User: What surface does this nanobody cover on its target, an HMA domain-containing protein from Clostridium?

Target: MSQYKLDINGIVNLSDYSSIYDYIDIVGEEDKLTVNIKDDDRDNYHIICNMLKDKGFDIIGSKKSSSCKYCILAIRKNTIY

Starting nanobody: QVQLVESGGGLVQAGGSLRLSCAASGFTDYHYPMGWYRQAPGKEREFVAAINWEGTSTYYADSVKGRFTISRDNAKNTVYLQMNSLKPEDTAVYYCAVLSLEGFLSPDGVDYWGQGTQVTVSS

Computed backbone of the complex, before any changes:
Amino acid sequence: MSQYKLDINGIVNLSDYSSIYDYIDIVGEEDKLTVNIKDDDRDNYHIICNMLKDKGFDIIGSKKSSSCKYCILAIRKNTIY
Amino acid sequence: QVQLVESGGGLVQAGGSLRLSCAASGFTDYHYPMGWYRQAPGKEREFVAAINWEGTSTYYADSVKGRFTISRDNAKNTVYLQMNSLKPEDTAVYYCAVLSLEGFLSPDGVDYWGQGTQVTVSS
């Protein structure tokens, strides 16, 4: 089981989301991904969660911390092609 | 402040069933995974089952797979453990837990514990 981390420090356009969407494909089946969203942007949070679900991730949960406004843990249950 | 209250424990004969409930209160706007652990006399507390926030993914210890089912009702902030085909070795104190994201399923991966409920399975 490998662990990956993605830190998101401001998303301003669609190309940022496209790059994130492509990046999360490196995460293998049963691997962990932590996504740390620093901005307090609920819409961005929902978009990221939907991207993860589209790619076969299971959202384990999320919380706020001193380092992120949305700290998301996801596990990839299968690689959706 | 988060509080966890377990119920549903008791004495049951081998082959029987019990359903544990854990009502959680005191949440902020966090989406926590939850689980069940157990501790038999003279043993360390061990993982039994976990469920993600949405209730769509479940995780089980090998010793309980196929016999126990974890579920949750987020409208009631309650997690359940349906225990079927109980064996004497399932005898333990069962603890509800709110799981940490950082240490998910690790030995130190619990943010909050319940007080525990006794399950005793007689032969």

Expert: The modelled site spans several beta strands, with adjoining helix and loop residues, though the starting nanobody has no reliable placement. All structures and outcomes here are computed predictions, untested by experiment. Numbering is sequential along each chain, not by an antibody scheme. Each variant is built on and compared with the incumbent, the best design so far.

User: What does D29E in CDR1 do?

Expert: It is predicted to make little difference. Glutamate keeps the charge and adds reach, but neither version docks convincingly, so there are no contacts to compare.

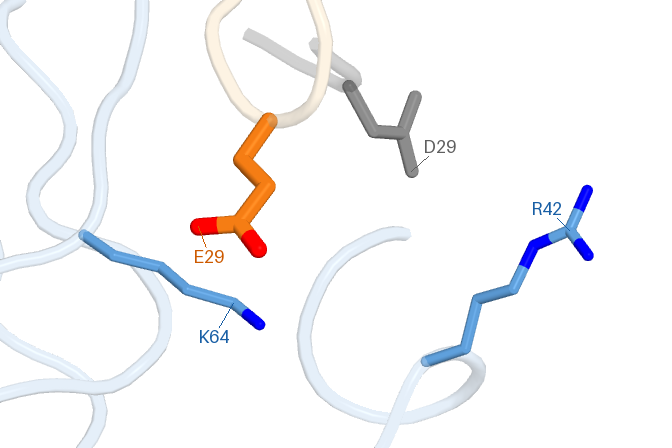
D29E near target Arg42 and Lys64, with the old side chain gray, the new one orange and target residues blue. These views use one predicted model apiece and draw its polar contacts as dashes; the description keeps to bonds found in a majority of the models.

User: And L101F in CDR3?

Expert: The variant performs about the same in silico. Swapping a branched hydrophobe for an aromatic ring leaves the placement unresolved.

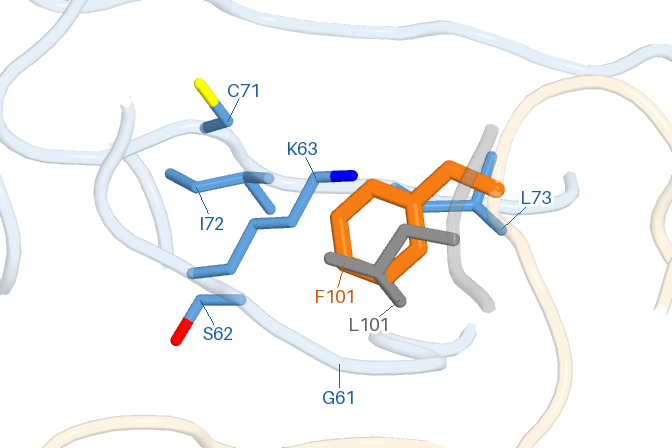
L101F beside target Gly61, Ser62, Lys63 and Leu73.

User: What about E54Y in CDR2 together with L101T?

Expert: The pair is expected to hurt. One edit removes a charge and the other shrinks a hydrophobe, but no dependable contacts show which matters.

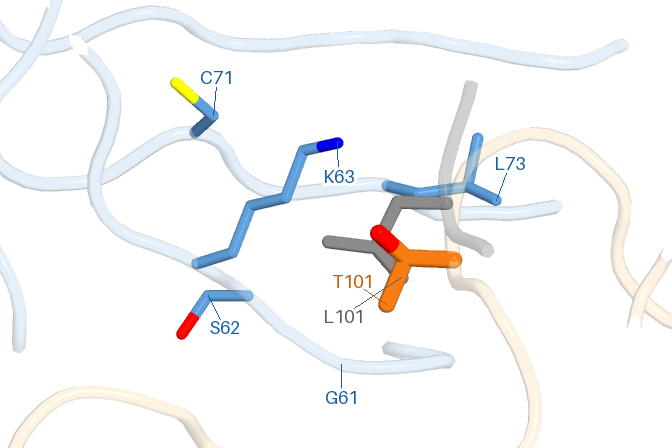
L101T with target Gly61, Lys63 and Leu73.

User: How does N52Y in CDR2 fare?

Expert: No real change is predicted. The larger, aromatic side chain gives no clearer docking than asparagine.

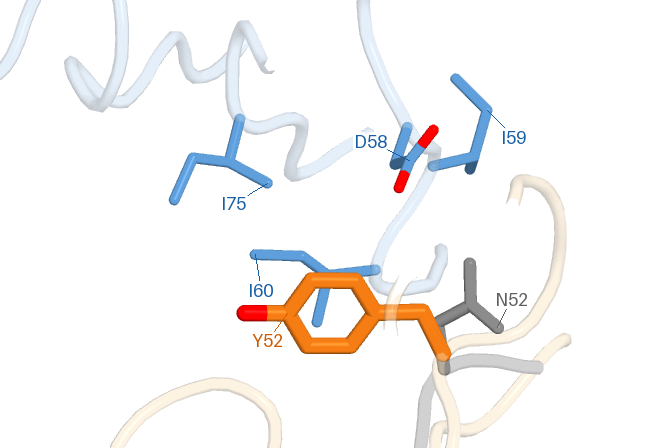
N52Y near target Asp58, Ile59 and Ile60.

User: And Y59R, also in CDR2?

Expert: It comes out roughly level in silico. Replacing the ring with a positive charge establishes no trustworthy interface.

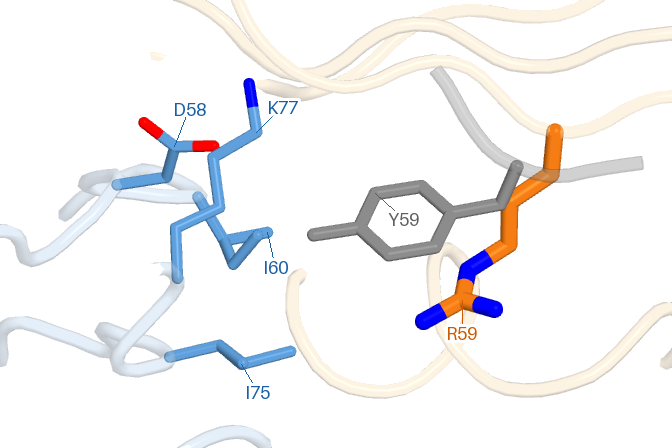
Y59R with target Asp58, Ile60, Ile75 and Lys77.

User: Suppose W53V in CDR2 accompanies F104M in CDR3?

Expert: Together they are predicted to impair binding. Both remove aromatic surface, which might matter, but the placement stays uncertain and neither edit is isolated.

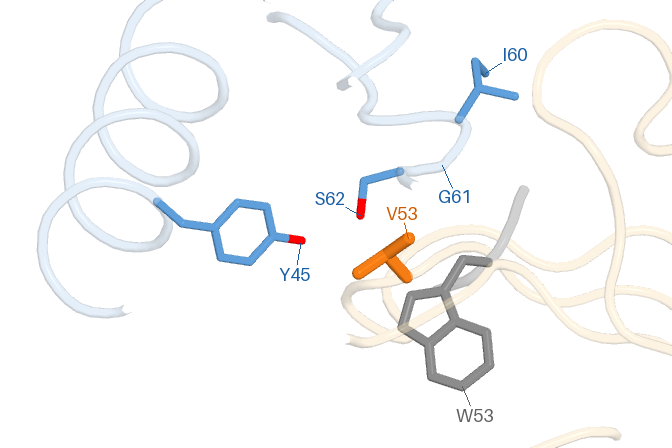
W53V near target Tyr45, Ile60 and Ser62.

User: What does Y30W in CDR1 do?

Expert: It is expected to be neutral. The bigger ring system does not settle where the nanobody sits.

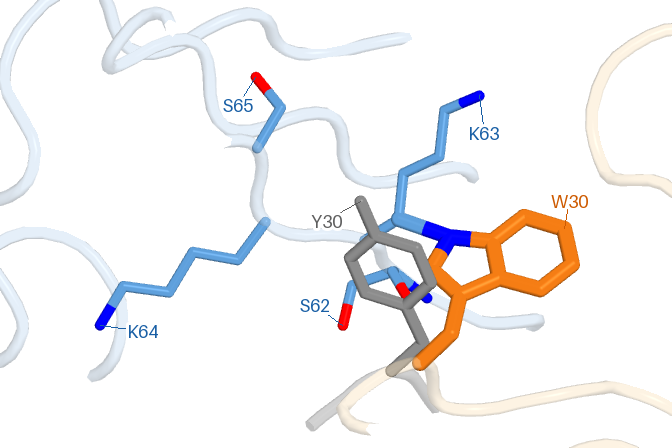
Y30W beside target Ser62, Lys63 and Lys64.

User: How about N52R with F104L?

Expert: This variant underperforms in silico. It adds a long cation and loses a ring, with no reliable contacts to apportion the cost.

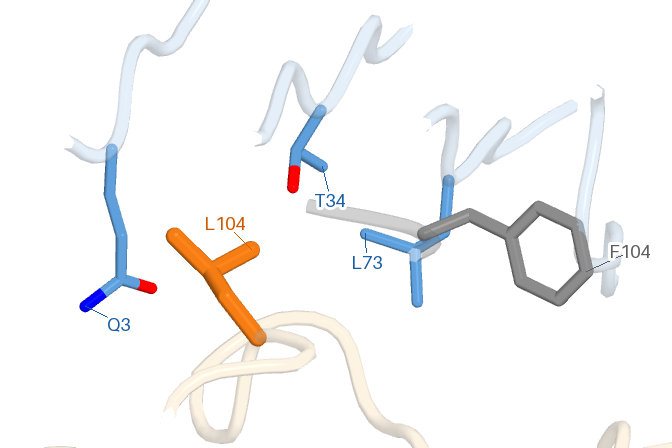
F104L near target Gln3, Thr34 and Leu73, with the old binder laid onto the new pose.

User: And N52Q?

Expert: That is expected to hurt. The amide merely extends by a carbon, and the uncertain structures offer no explanation.

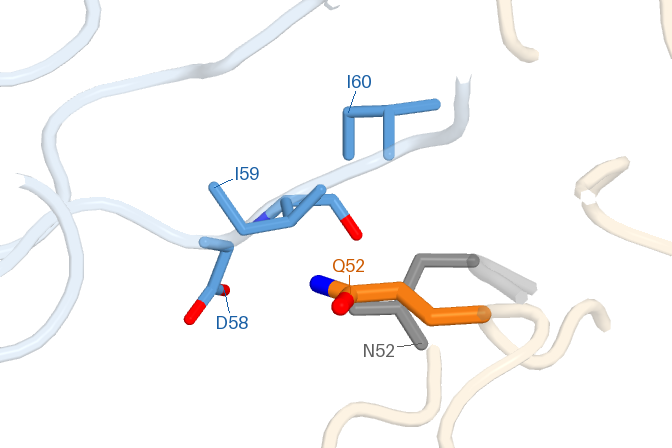
N52Q with target Asp58, Ile59 and Ile60.

User: What about F104L alone?

Expert: Binding is predicted to suffer. Docking remains unclear, but position 104 may prefer a ring. This edit could also account for the decline when paired with N52R.

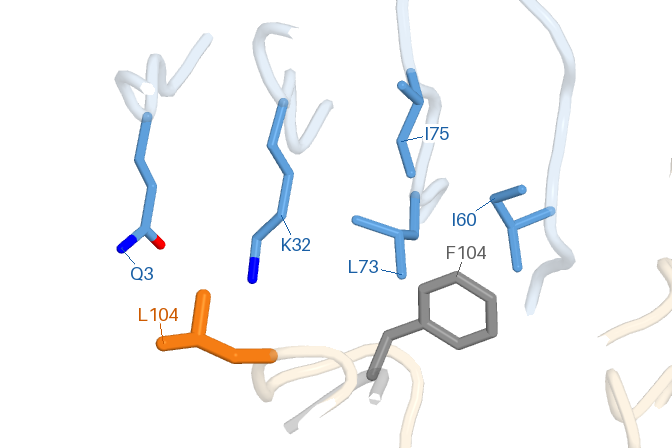
F104L near target Ile60, Leu73 and Ile75.

User: What happens with N52S plus F104Y?

Expert: The pair is predicted to improve binding and becomes the incumbent. A credible pose now appears: the binder's Ser52 hydrogen-bonds to target Asp58 and rests against Ile60, while its Tyr104 lies on target Ile60 and Leu73. A small hydroxyl plausibly suits the acid, and a ring the hydrophobic patch, but neither edit can take sole credit.

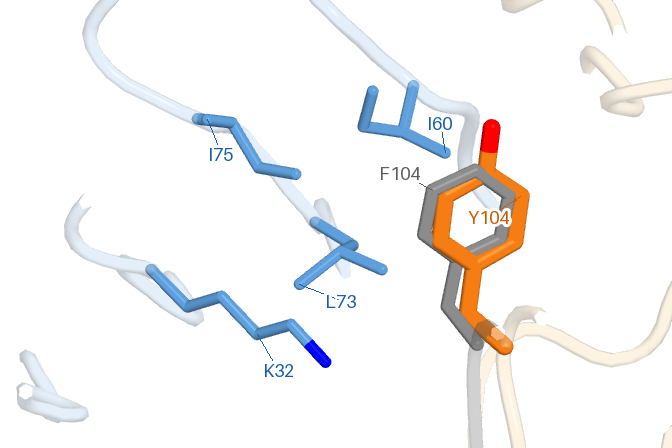
F104Y with target Lys32, Ile60, Leu73 and Ile75.

User: And P33A in CDR1?

Expert: It underperforms in silico. Alanine touches target Ile60 as proline does, and the binder's His31 even gains a backbone hydrogen bond to target Ser62. The contacts don't explain the loss; proline's rigidity may help shape the loop.

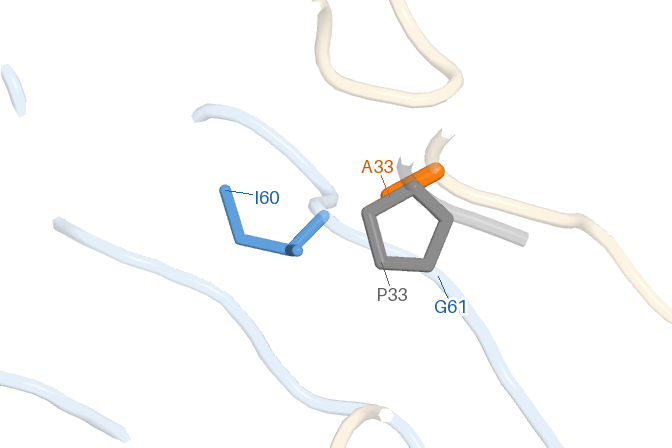
P33A beside target Ile60 and Gly61.

User: What does S52I do?

Expert: It is expected to help, so it is carried forward. Serine's hydrogen bond to target Asp58 goes, and isoleucine lies along Asp58, Ile59 and Ile60. The binder's Trp53 gains contact and a backbone-to-backbone hydrogen bond with target Ile59, and its Thr56 backbone bonds to Asp58. Its Leu101 and Tyr104 lose touch with target Leu73. A compact hydrophobe may seat CDR2 better against this strand.

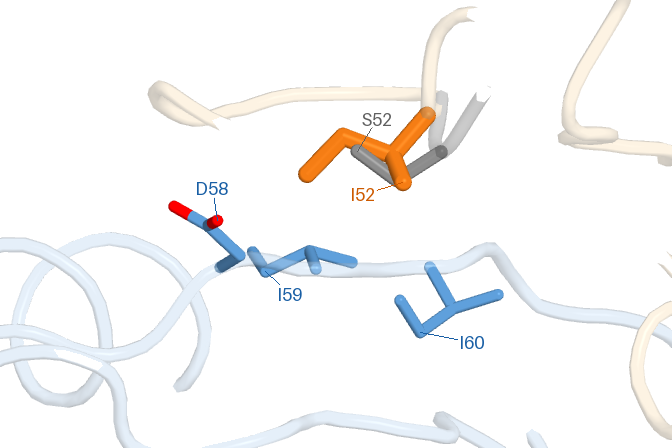
S52I alongside target Asp58, Ile59 and Ile60.

User: How does L101A fare?

Expert: It is predicted to impair binding severely. Leucine covers the target from Ile60 through Lys63, and with alanine the model can no longer place the nanobody reliably. A methyl group probably cannot span that stretch.

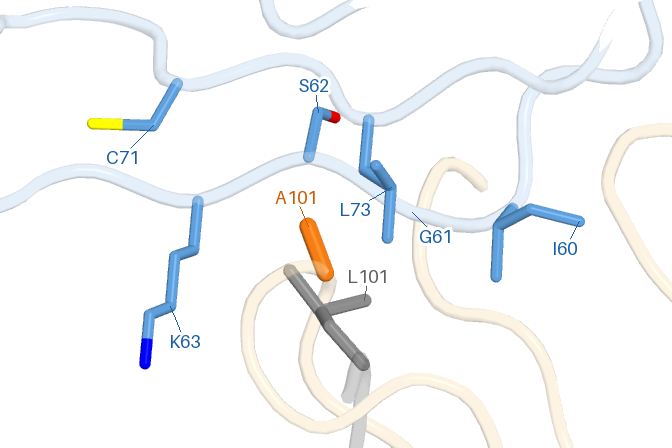
L101A with target Ile60, Gly61, Ser62 and Lys63.

User: And L101F with E102I, both in CDR3?

Expert: This variant underperforms by a wide margin in silico. Leucine's contacts and glutamate's glancing touch on target Lys63 give way to uncertain docking. The ring may fit poorly, or the acid may be missed near the lysine. L101F was neutral alone, but in a design lacking a settled pose, so either edit could be responsible.

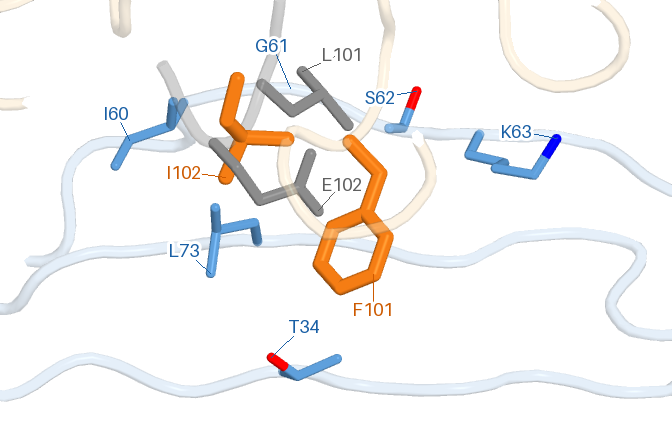
L101F and E102I near target Ile60, Gly61, Lys63 and Leu73.

User: What about E54Y by itself?

Expert: The variant outperforms the incumbent in silico and replaces it. Glutamate's salt bridge with target Lys53 becomes tyrosine packing against that lysine, while the backbone bond to target Ile59 persists. The binder's Tyr30 gains contact with target Ser62 and Lys64, plus a hydrogen bond to the Lys69 backbone. Lost are contact between binder Asp29 and target Lys64, and hydrogen bonds from binder His31 to Ser62 and binder Thr56 to Asp58.

The ring may suit lysine's hydrocarbon stem. The earlier decline with L101T could reflect that edit or the different background.

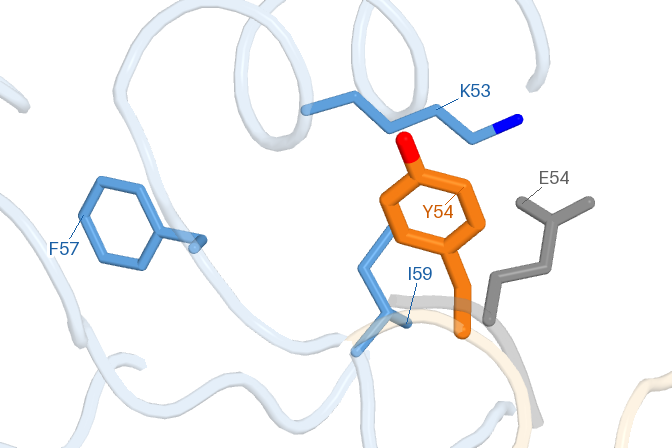
E54Y with target Lys53, Phe57 and Ile59.

User: And G55H in CDR2?

Expert: It is expected to hurt badly. Glycine only grazes target Asp58, yet histidine leaves the pose unresolved. The loop may need glycine's backbone freedom, or lack room for a ring.

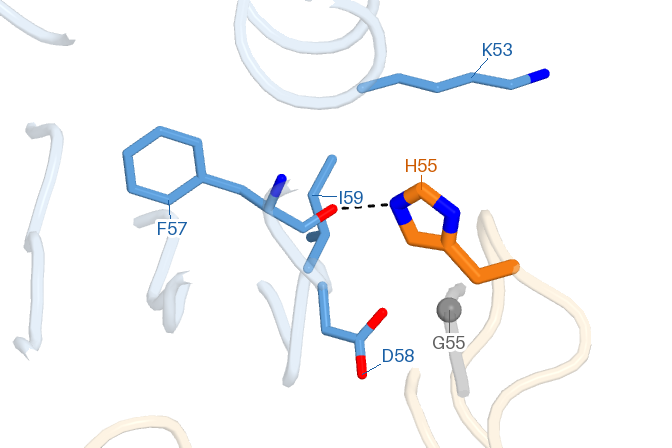
G55H near target Lys53, Phe57 and Asp58.

User: What does D29V do?

Expert: A large drop in binding is predicted. Aspartate forms a salt bridge with target Arg42, which valine cannot, and docking becomes unreliable. Charge probably matters here, consistent with the earlier neutral swap to glutamate.

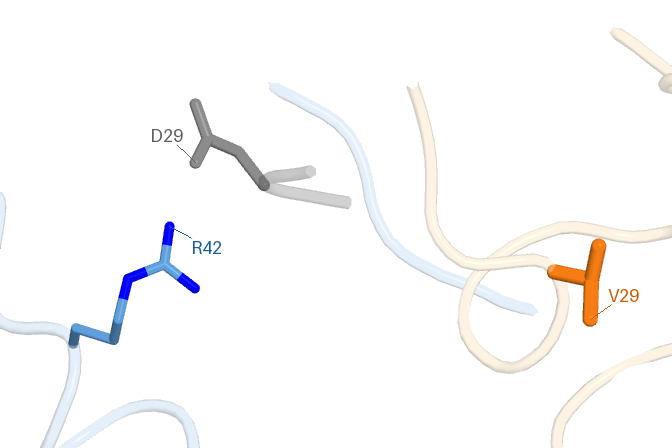
D29V and target Arg42, with the variant laid onto the earlier design's pose.

User: How about Y54N with Y104Q?

Expert: Together they are predicted to impair binding sharply. Position 54 has been meeting target Lys53 and Ile59, and position 104 target Ile60; with the amides, no credible pose remains. Lost aromatic packing is a plausible cause, though the two edits cannot be separated.

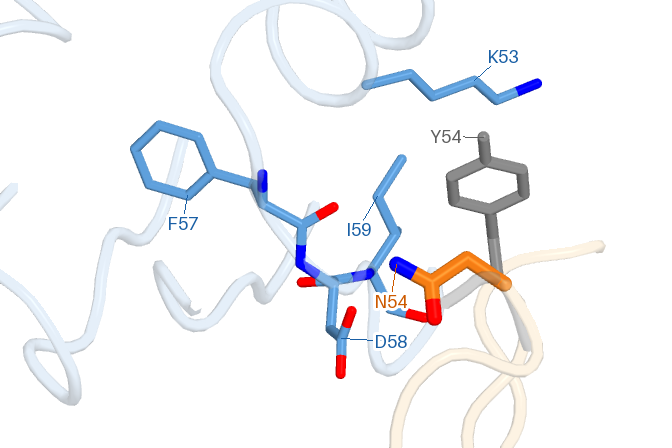
Y54N near target Lys53, Phe57 and Ile59, with the variant laid onto the earlier design's pose.

User: Which design is best overall?

Expert: The incumbent carrying N52I, E54Y and F104Y. It far outperforms the start in silico, with a moderately confident predicted interface.

Final nanobody: QVQLVESGGGLVQAGGSLRLSCAASGFTDYHYPMGWYRQAPGKEREFVAAIIWYGTSTYYADSVKGRFTISRDNAKNTVYLQMNSLKPEDTAVYYCAVLSLEGYLSPDGVDYWGQGTQVTVSS

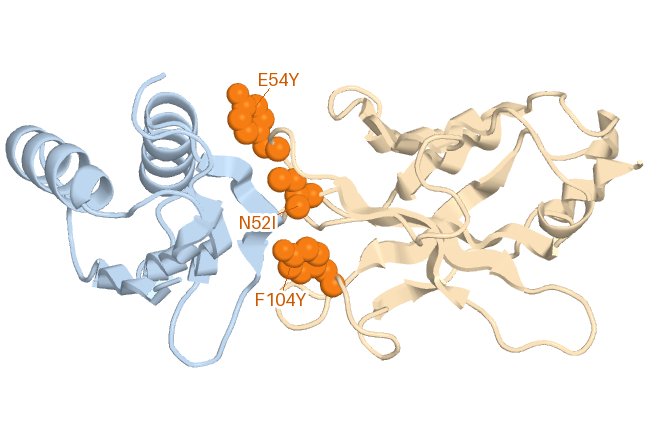
The whole final complex, with the target pale blue, the binder pale orange and side chains that differ from the start as orange spheres.

User: What does this target want from a binder?

Expert: The predictions favor a binder that follows the target strand from Asp58 to Lys63, combining backbone hydrogen bonds with hydrophobic cover around Ile60.

In CDR2, they favor a compact hydrophobe like isoleucine at 52, tyrosine at 54 against target Lys53, and glycine at 55. The binder's Trp53 bonds to the strand's backbone, while its Thr56 and Ser57 engage target Asp58.

In CDR1, they favor an acid at 29 facing target Arg42 and proline at 33 on Ile60. The binder's Tyr30 lies along target Ser62 to Lys64, and its His31 bonds to target Tyr45 and Ser62.

In CDR3, they favor leucine at 101, reaching target Gly61 to Lys63 and Leu73, and an aromatic at 104 over Ile60. The binder's Glu102 forms a salt bridge with target Lys63, though its contribution is not isolated.

The predictions argue against shrinking the binder's Leu101, adding bulk at Gly55, removing the charge of Asp29, swapping Pro33 for alanine, or replacing the tyrosines at 54 and 104 together with amides.